# Antibody Recognition of a Charged Helical Patch on Ribosomal Protein bS20

The surface covered by this antibody Fv centred on a short loop and the helix that followed it, where acidic and basic side chains lay beside a tyrosine and an alanine. It belonged to small ribosomal subunit protein bS20 from Spirochaetota.

Target sequence: MAIHKSVLKRERQTDVARLRNRIIKSKVHTAKLRLEQAIISKDKEDSYARLSTFMSEVDKSVKRGIFQRNKGARLKSRATKKVKIAFNEMLVK

Starting design: VH: DVQLQESGPGLVKPSQSLSLTCTVTGYSITSGAFWNWIRQFPGNELEWMGYIFSTGDTDYNPSLKSRISITRDTSKNQFFLQLNPVTTEDTATYYCARVDLRDFTLDYWGQGTLVTVSA VL: DIKMTQSPSLMSASPGEKVTMTCSASSSFSYIYWYQQKPRSSPKPWIYLTSNLASGVPARFSGSGSGTSYSLTISSMEAEDAATYYCQQKYKNLRTFGAGTKLEIK

Computed backbone of the complex, before any changes:
Amino acid sequence: MAIHKSVLKRERQTDVARLRNRIIKSKVHTAKLRLEQAIISKDKEDSYARLSTFMSEVDKSVKRGIFQRNKGARLKSRATKKVKIAFNEMLVK
Amino acid sequence: DVQLQESGPGLVKPSQSLSLTCTVTGYSITSGAFWNWIRQFPGNELEWMGYIFSTGDTDYNPSLKSRISITRDTSKNQFFLQLNPVTTEDTATYYCARVDLRDFTLDYWGQGTLVTVSA
Amino acid sequence: DIKMTQSPSLMSASPGEKVTMTCSASSSFSYIYWYQQKPRSSPKPWIYLTSNLASGVPARFSGSGSGTSYSLTISSMEAEDAATYYCQQKYKNLRTFGAGTKLEIK
């Protein structure tokens, strides 16, 4: 029956999409952990480099449709603020 | 094909300001990299002075922090060193150099410019 | 706490000799870089992150070390290897250079 074949195809497509989304989200998560480790070690240069990598991974994820544009902007803004606060580069008032 | 070139006055009087320009070709200074100033004293000792990152964020050697400023003009693809005030101990060859994000190597250096500070 | 001691300050080697120079850091867990400088030239990247050869560096070069003690080794000296070698520590936000080892050919 055509209904059985279409259900099986839909399930395979859903599984591929789920795995792809997990891999992309994992890259963003790994970049965030790397950034947090650099901040903890008090390495400002490494922290700037890891922030740049994190922002690139977020942008790629937004371009691929994994994150909404506004979510991507918030993630990048929060990460930037965290680095600035950690190294006293921003006055918060 | 990345090239860095220092320019500026070769002679500066004590208590005045030292100002140098680094002109970068073959790579945008806003593309992920650190843009550094390093100097080499007459006895060949090297000193890292500081950097400006591709975002405009800076960091300086603590020994220089009260006297140093690193800035940039992204439209000209240039970054700048100001050291104020200077003494004769600031006589050195000044290099600009790039740090690569992957391994943090000072991978491209300018040819250097000698700055003499004398009364 | 941020001084790098580089030894020897001057050394000579004949072609084919094994050459070893050392760099001591005042604290551990530093990444060590090596730069080669020839007269009237700017430094060139030579070894990065302690043991990795920069692009174009001959395989006869190697870097090693851990903690506070690091070395650069040339397995077989060649005339073109004559230069001054600087080690450079990267510790948190600070880059500190050693005083250099001048290597001459006999």

All structures were generated by modelling, and the effects on binding were predicted from them rather than measured. Binder residues are marked VH or VL, and unmarked residues are the target's. Numbering is sequential along each chain.

## 1. VH Phe34 to Leu and VH Phe53 to Ser

VH Phe34 rested against Glu45, Tyr48 and Ala49, and VH Phe53 against Tyr48. Relative to the starting design, these mutations were predicted to strongly disfavor complex formation. No reliable pose emerged, perhaps because too much aromatic surface was lost. The starting sequence remained the working design.

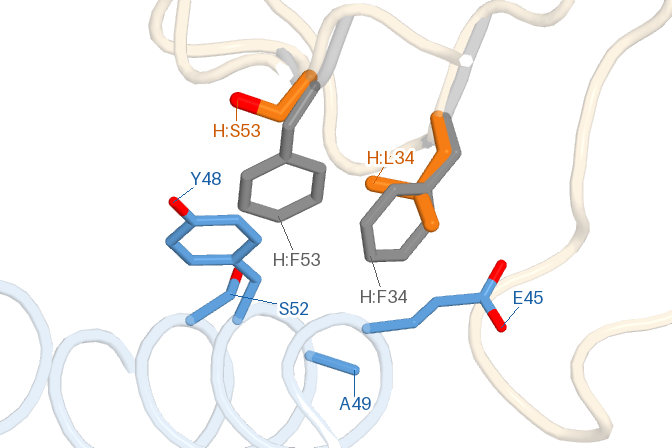
VH Phe34 to Leu and VH Phe53 to Ser (old side chains gray, new orange), overlaid on the earlier pose beside target Glu45, Tyr48 and Ala49 (blue). Throughout, dashed lines are the polar contacts of just the one model drawn; the text counts only contacts that most of the models share.

## 2. VH Phe34 to Trp and VL Lys90 to Tyr

This candidate enlarged the ring covering Glu45, Tyr48 and Ala49, and replaced a lysine salt-bridged to Asp43 and Glu45. For predicted binding, the pair was detrimental. The geometry was uncertain; crowding or the lost charge could have been responsible.

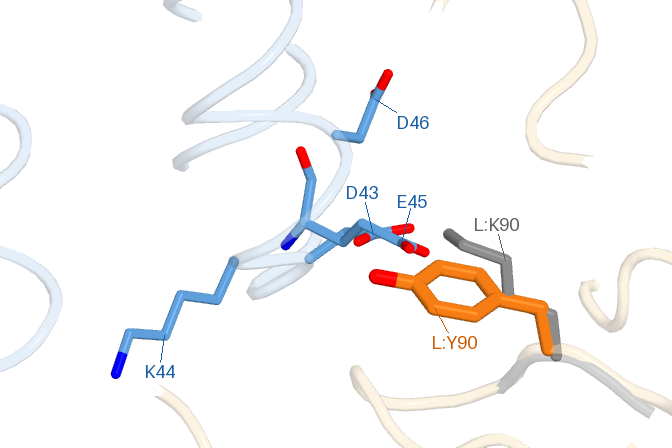
VL Lys90 to Tyr, overlaid on the earlier pose near Asp43 and Glu45.

## 3. VL Asn93 to Leu

VL Asn93 lay against Lys44 and hydrogen-bonded to its backbone. With leucine there, binding was expected to be far weaker than the working design's. The complex could not be modelled convincingly, plausibly because leucine, though similar in size, has no side-chain hydrogen bond to offer.

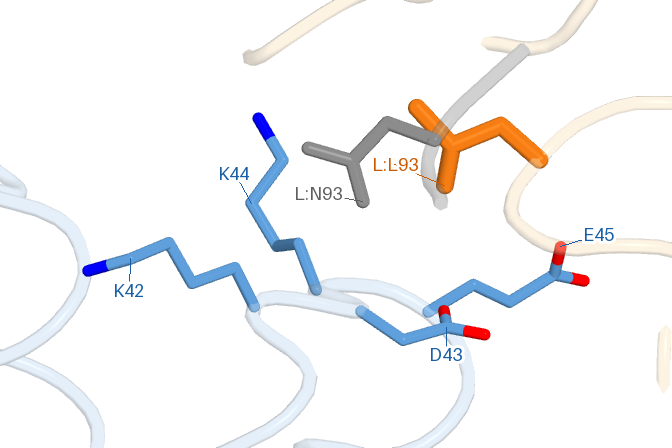
VL Asn93 to Leu beside Lys42, Asp43 and Lys44.

## 4. VH Asp59 to Glu and VL Asn93 to His

Both original residues held Lys44, the aspartate by a salt bridge and the asparagine through the target backbone. With the mutations installed, the Fv was predicted to be a far inferior binder. Its placement was unresolved. Both replacements were polar but larger, suggesting that polarity alone was insufficient here.

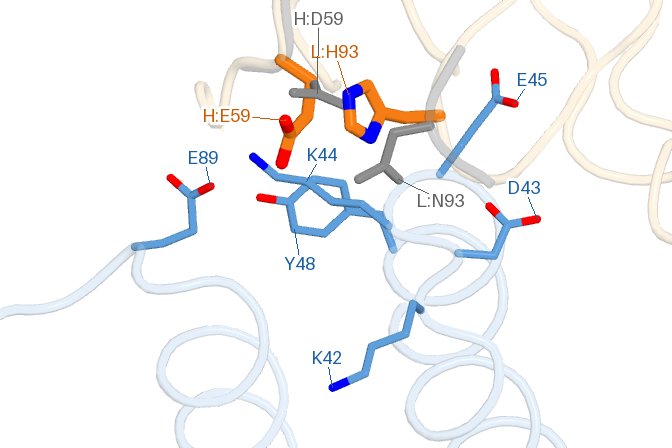
VH Asp59 to Glu and VL Asn93 to His, overlaid on the earlier pose around Lys44.

## 5. VH Val99 to Met

VH Val99 only grazed Glu45. Given methionine, predicted binding dropped. No dependable structure was obtained, but a longer side chain may have crowded the groups surrounding that glutamate.

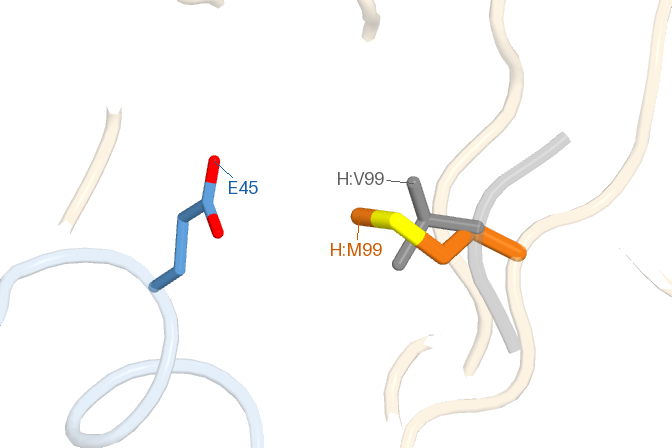
VH Val99 to Met near Glu45.

## 6. VH Phe34 to Asp and VH Leu101 to Asn

Both hydrophobic residues touched Ala49, and the phenylalanine also met Glu45 and Tyr48. Modelled engagement of the target waned sharply. The new contacts were uncertain, but the pair probably sacrificed nonpolar packing and brought a repelling charge near Glu45.

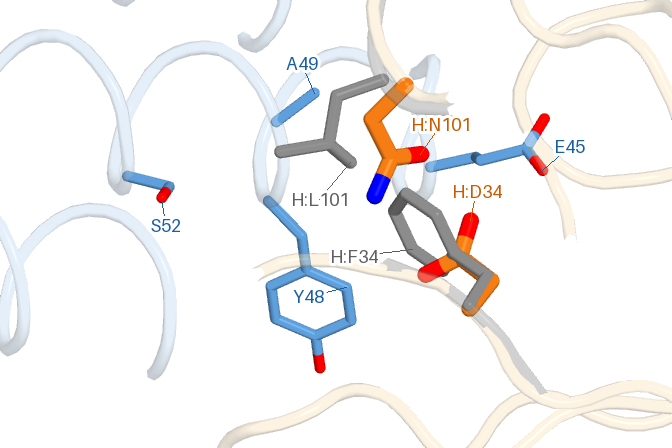
VH Phe34 to Asp and VH Leu101 to Asn, overlaid on the earlier pose near Glu45, Tyr48 and Ala49.

## 7. VH Asp57 to Val and VH Phe104 to His

VH Asp57 touched Tyr48 and formed a salt bridge with Lys84, while VH Phe104 lay across Glu45, Asp46 and Ala49. Relative to the working design, the mutations were predicted to greatly favor complex formation, and both were carried forward.

Valine kept the Tyr48 contact, and histidine hydrogen-bonded to Glu45 and Asp46. A polar ring probably suited these carboxylates, as a nonpolar side chain suited the tyrosine, though neither mutation was tested alone. The gain came despite losing the Lys84 bridge, the bridges from VH Asp59 to Lys44 and VL Lys90 to Glu45, and VH Tyr51's contact with Tyr48.

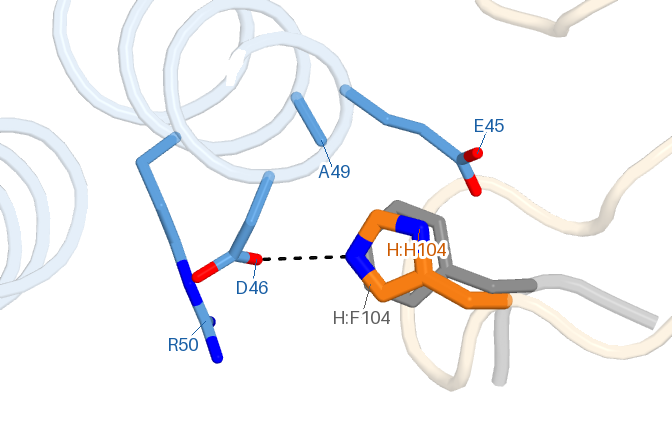
VH Phe104 to His beside Glu45, Asp46 and Ala49.

## 8. VH Tyr51 to His and VL Arg95 to Gln

The tyrosine pressed against Glu45, and the arginine formed a salt bridge with it. As far as predicted binding went, replacing them was highly detrimental. No trustworthy pose resulted; Glu45 had presumably lost both cover and a countercharge.

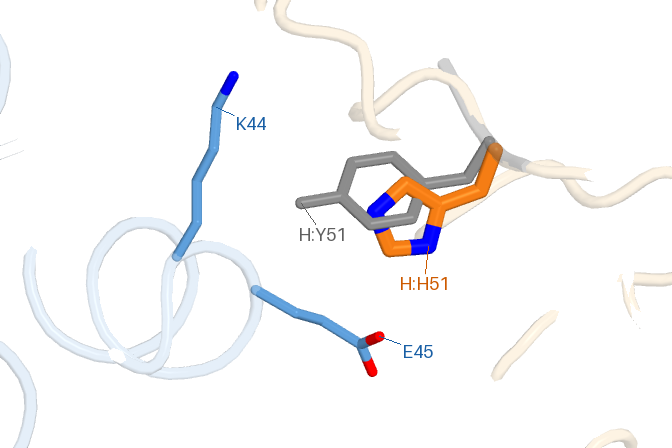
VH Tyr51 to His, overlaid on the earlier pose near Lys44 and Glu45.

## 9. VL Lys90 to Arg

VL Lys90 now bridged to Asp43 and leaned on Glu45. The arginine candidate was expected to bind more strongly, and it became the working design. It kept the Asp43 bridge but no longer leaned on Glu45, while VH Leu101 gained a backbone hydrogen bond to Arg50. The longer cation may have let the interface settle differently.

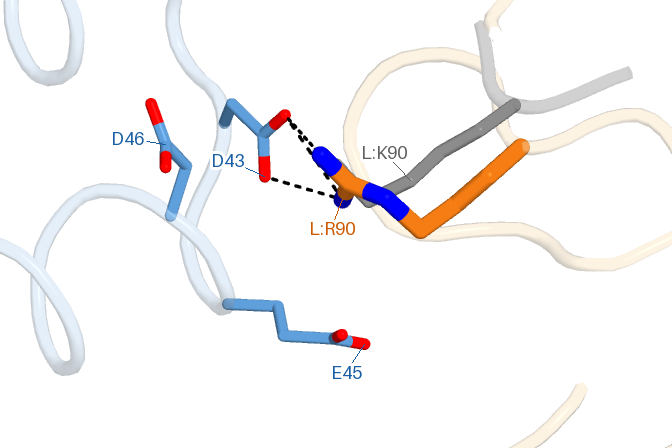
VL Lys90 to Arg beside Asp43, Glu45 and Asp46.

## 10. VH Leu101 to Asn and VL Arg95 to Tyr

VH Leu101 contacted Ala49 and Arg50, and VL Arg95 paired with Glu45. With both replaced, the Fv was modelled as a much inferior binder. Asparagine preserved the leucine's contacts, tyrosine hydrogen-bonded to Glu45, and VL Arg90 came against that glutamate. The missing salt bridge was a likely cause, although the leucine's nonpolar surface may also have mattered.

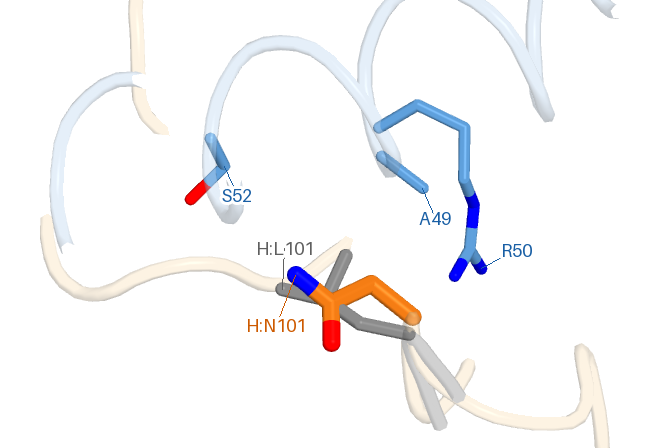
VH Leu101 to Asn beside Ala49, Arg50 and Ser52.

## 11. VH Gly56 to Ala and VL Arg90 to Thr

VH Gly56 made no lasting target contact, whereas VL Arg90 bridged to Asp43. Given these mutations, computed binding fell steeply. The pose was indeterminate. Short, neutral threonine could not supply a salt bridge, and alanine might have strained its loop.

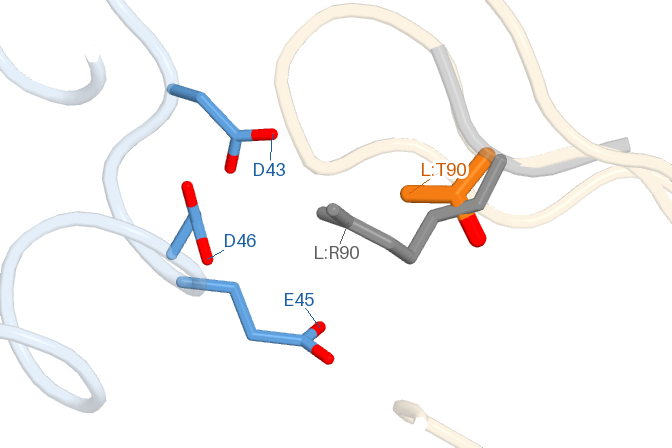
VL Arg90 to Thr, overlaid on the earlier pose near Asp43, Glu45 and Asp46.

## 12. VH Arg102 to Asp

VH Arg102 just brushed Arg50. After the charge reversal, predicted engagement persisted essentially unchanged, and the mutation was set aside. Aspartate formed a salt bridge with Arg50, and VL Arg90 added one with Glu45, so the contacts did not explain the lack of gain.

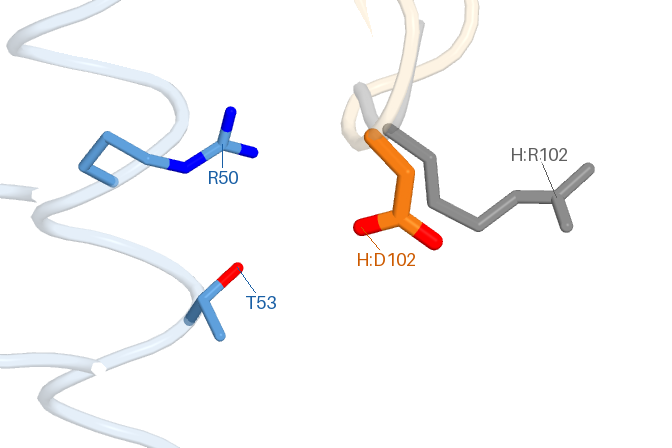
VH Arg102 to Asp near Arg50 and Thr53.

## 13. VH Val99 to Gly and VH Arg102 to Asp

The original residues made only glancing contact with Glu45 and Arg50, respectively. Relative to the working design, this pair was predicted to favor complex formation, and both mutations were kept.

Glycine made no persistent contact. The preceding candidate's new salt bridges reappeared, VH Phe53 reached Ser52, and VH Phe34 left Tyr48. Since aspartate alone had been neutral, glycine appeared decisive, perhaps by giving the loop room or flexibility.

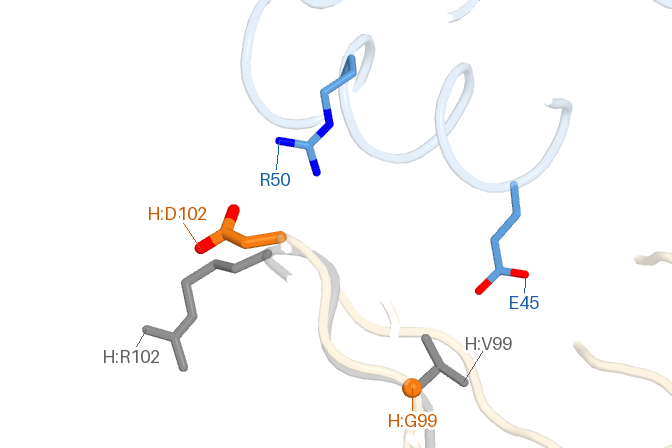
VH Val99 to Gly and VH Arg102 to Asp, with Glu45 and Arg50.

## 14. VH Asp102 to Arg

This reversion replaced the aspartate bridged to Arg50. Binding was expected to be on par with the working design's, and aspartate stayed. The arginine residue made a backbone hydrogen bond to Arg50 instead, suggesting that the bridge was dispensable and that VH Gly99 accounted for the earlier gain.

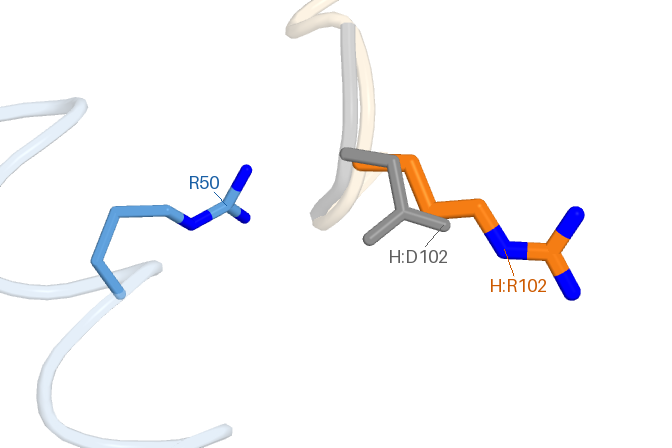
VH Asp102 to Arg beside Arg50.

## 15. VH Thr58 to Ile and VL Tyr31 to Ser

VH Thr58 made a backbone hydrogen bond to Lys44, and VL Tyr31 skimmed Asp43. For predicted binding, the pair was neutral, and it was not adopted. Isoleucine preserved the bond, while serine had no stable contact. Apparently neither original side chain had contributed much.

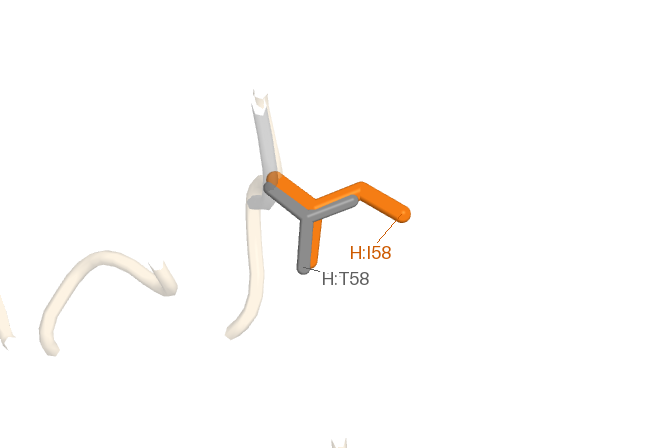
VH Thr58 to Ile, with no target residue close enough to draw.

## What the predictions favored

The best design was candidate 13, predicted to bind far better than the start. It carried VH Val57, VH Gly99, VH Asp102, VH His104 and VL Arg90, and its interface was modelled with confidence.

Final design: VH: DVQLQESGPGLVKPSQSLSLTCTVTGYSITSGAFWNWIRQFPGNELEWMGYIFSTGVTDYNPSLKSRISITRDTSKNQFFLQLNPVTTEDTATYYCARGDLDDHTLDYWGQGTLVTVSA VL: DIKMTQSPSLMSASPGEKVTMTCSASSSFSYIYWYQQKPRSSPKPWIYLTSNLASGVPARFSGSGSGTSYSLTISSMEAEDAATYYCQQRYKNLRTFGAGTKLEIK

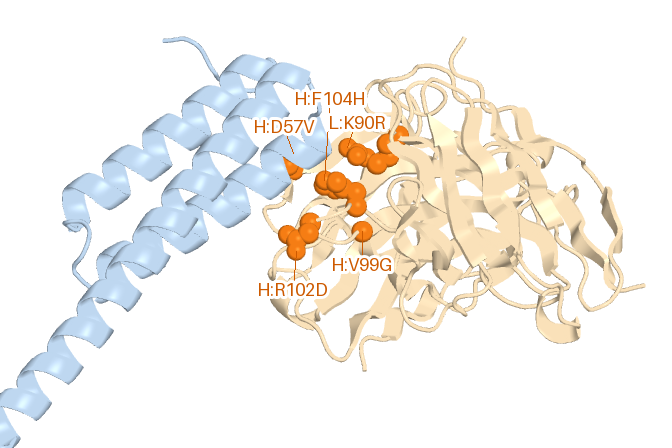
The final complex, with the target pale blue, the binder pale orange and the mutated side chains as orange spheres.

The predictions favored surrounding Asp43, Glu45 and Asp46 with cations and hydrogen-bond donors: arginine at VL 90 and VL 95, and histidine at VH 104. They also favored a small amide at VL 93 against the Lys44 backbone. Aromatic residues at VH 34, 51 and 53, with aliphatic ones at VH 57 and 101, covered the helix, though these positions were only tested in paired mutations. VH 99 did best as glycine, and VH 102 accepted either charge.

The changes to avoid were bulk at VH 99, leucine at VL 93, and combinations that removed the VL cations or the aromatic cover. An added salt bridge was not by itself enough to improve predicted binding.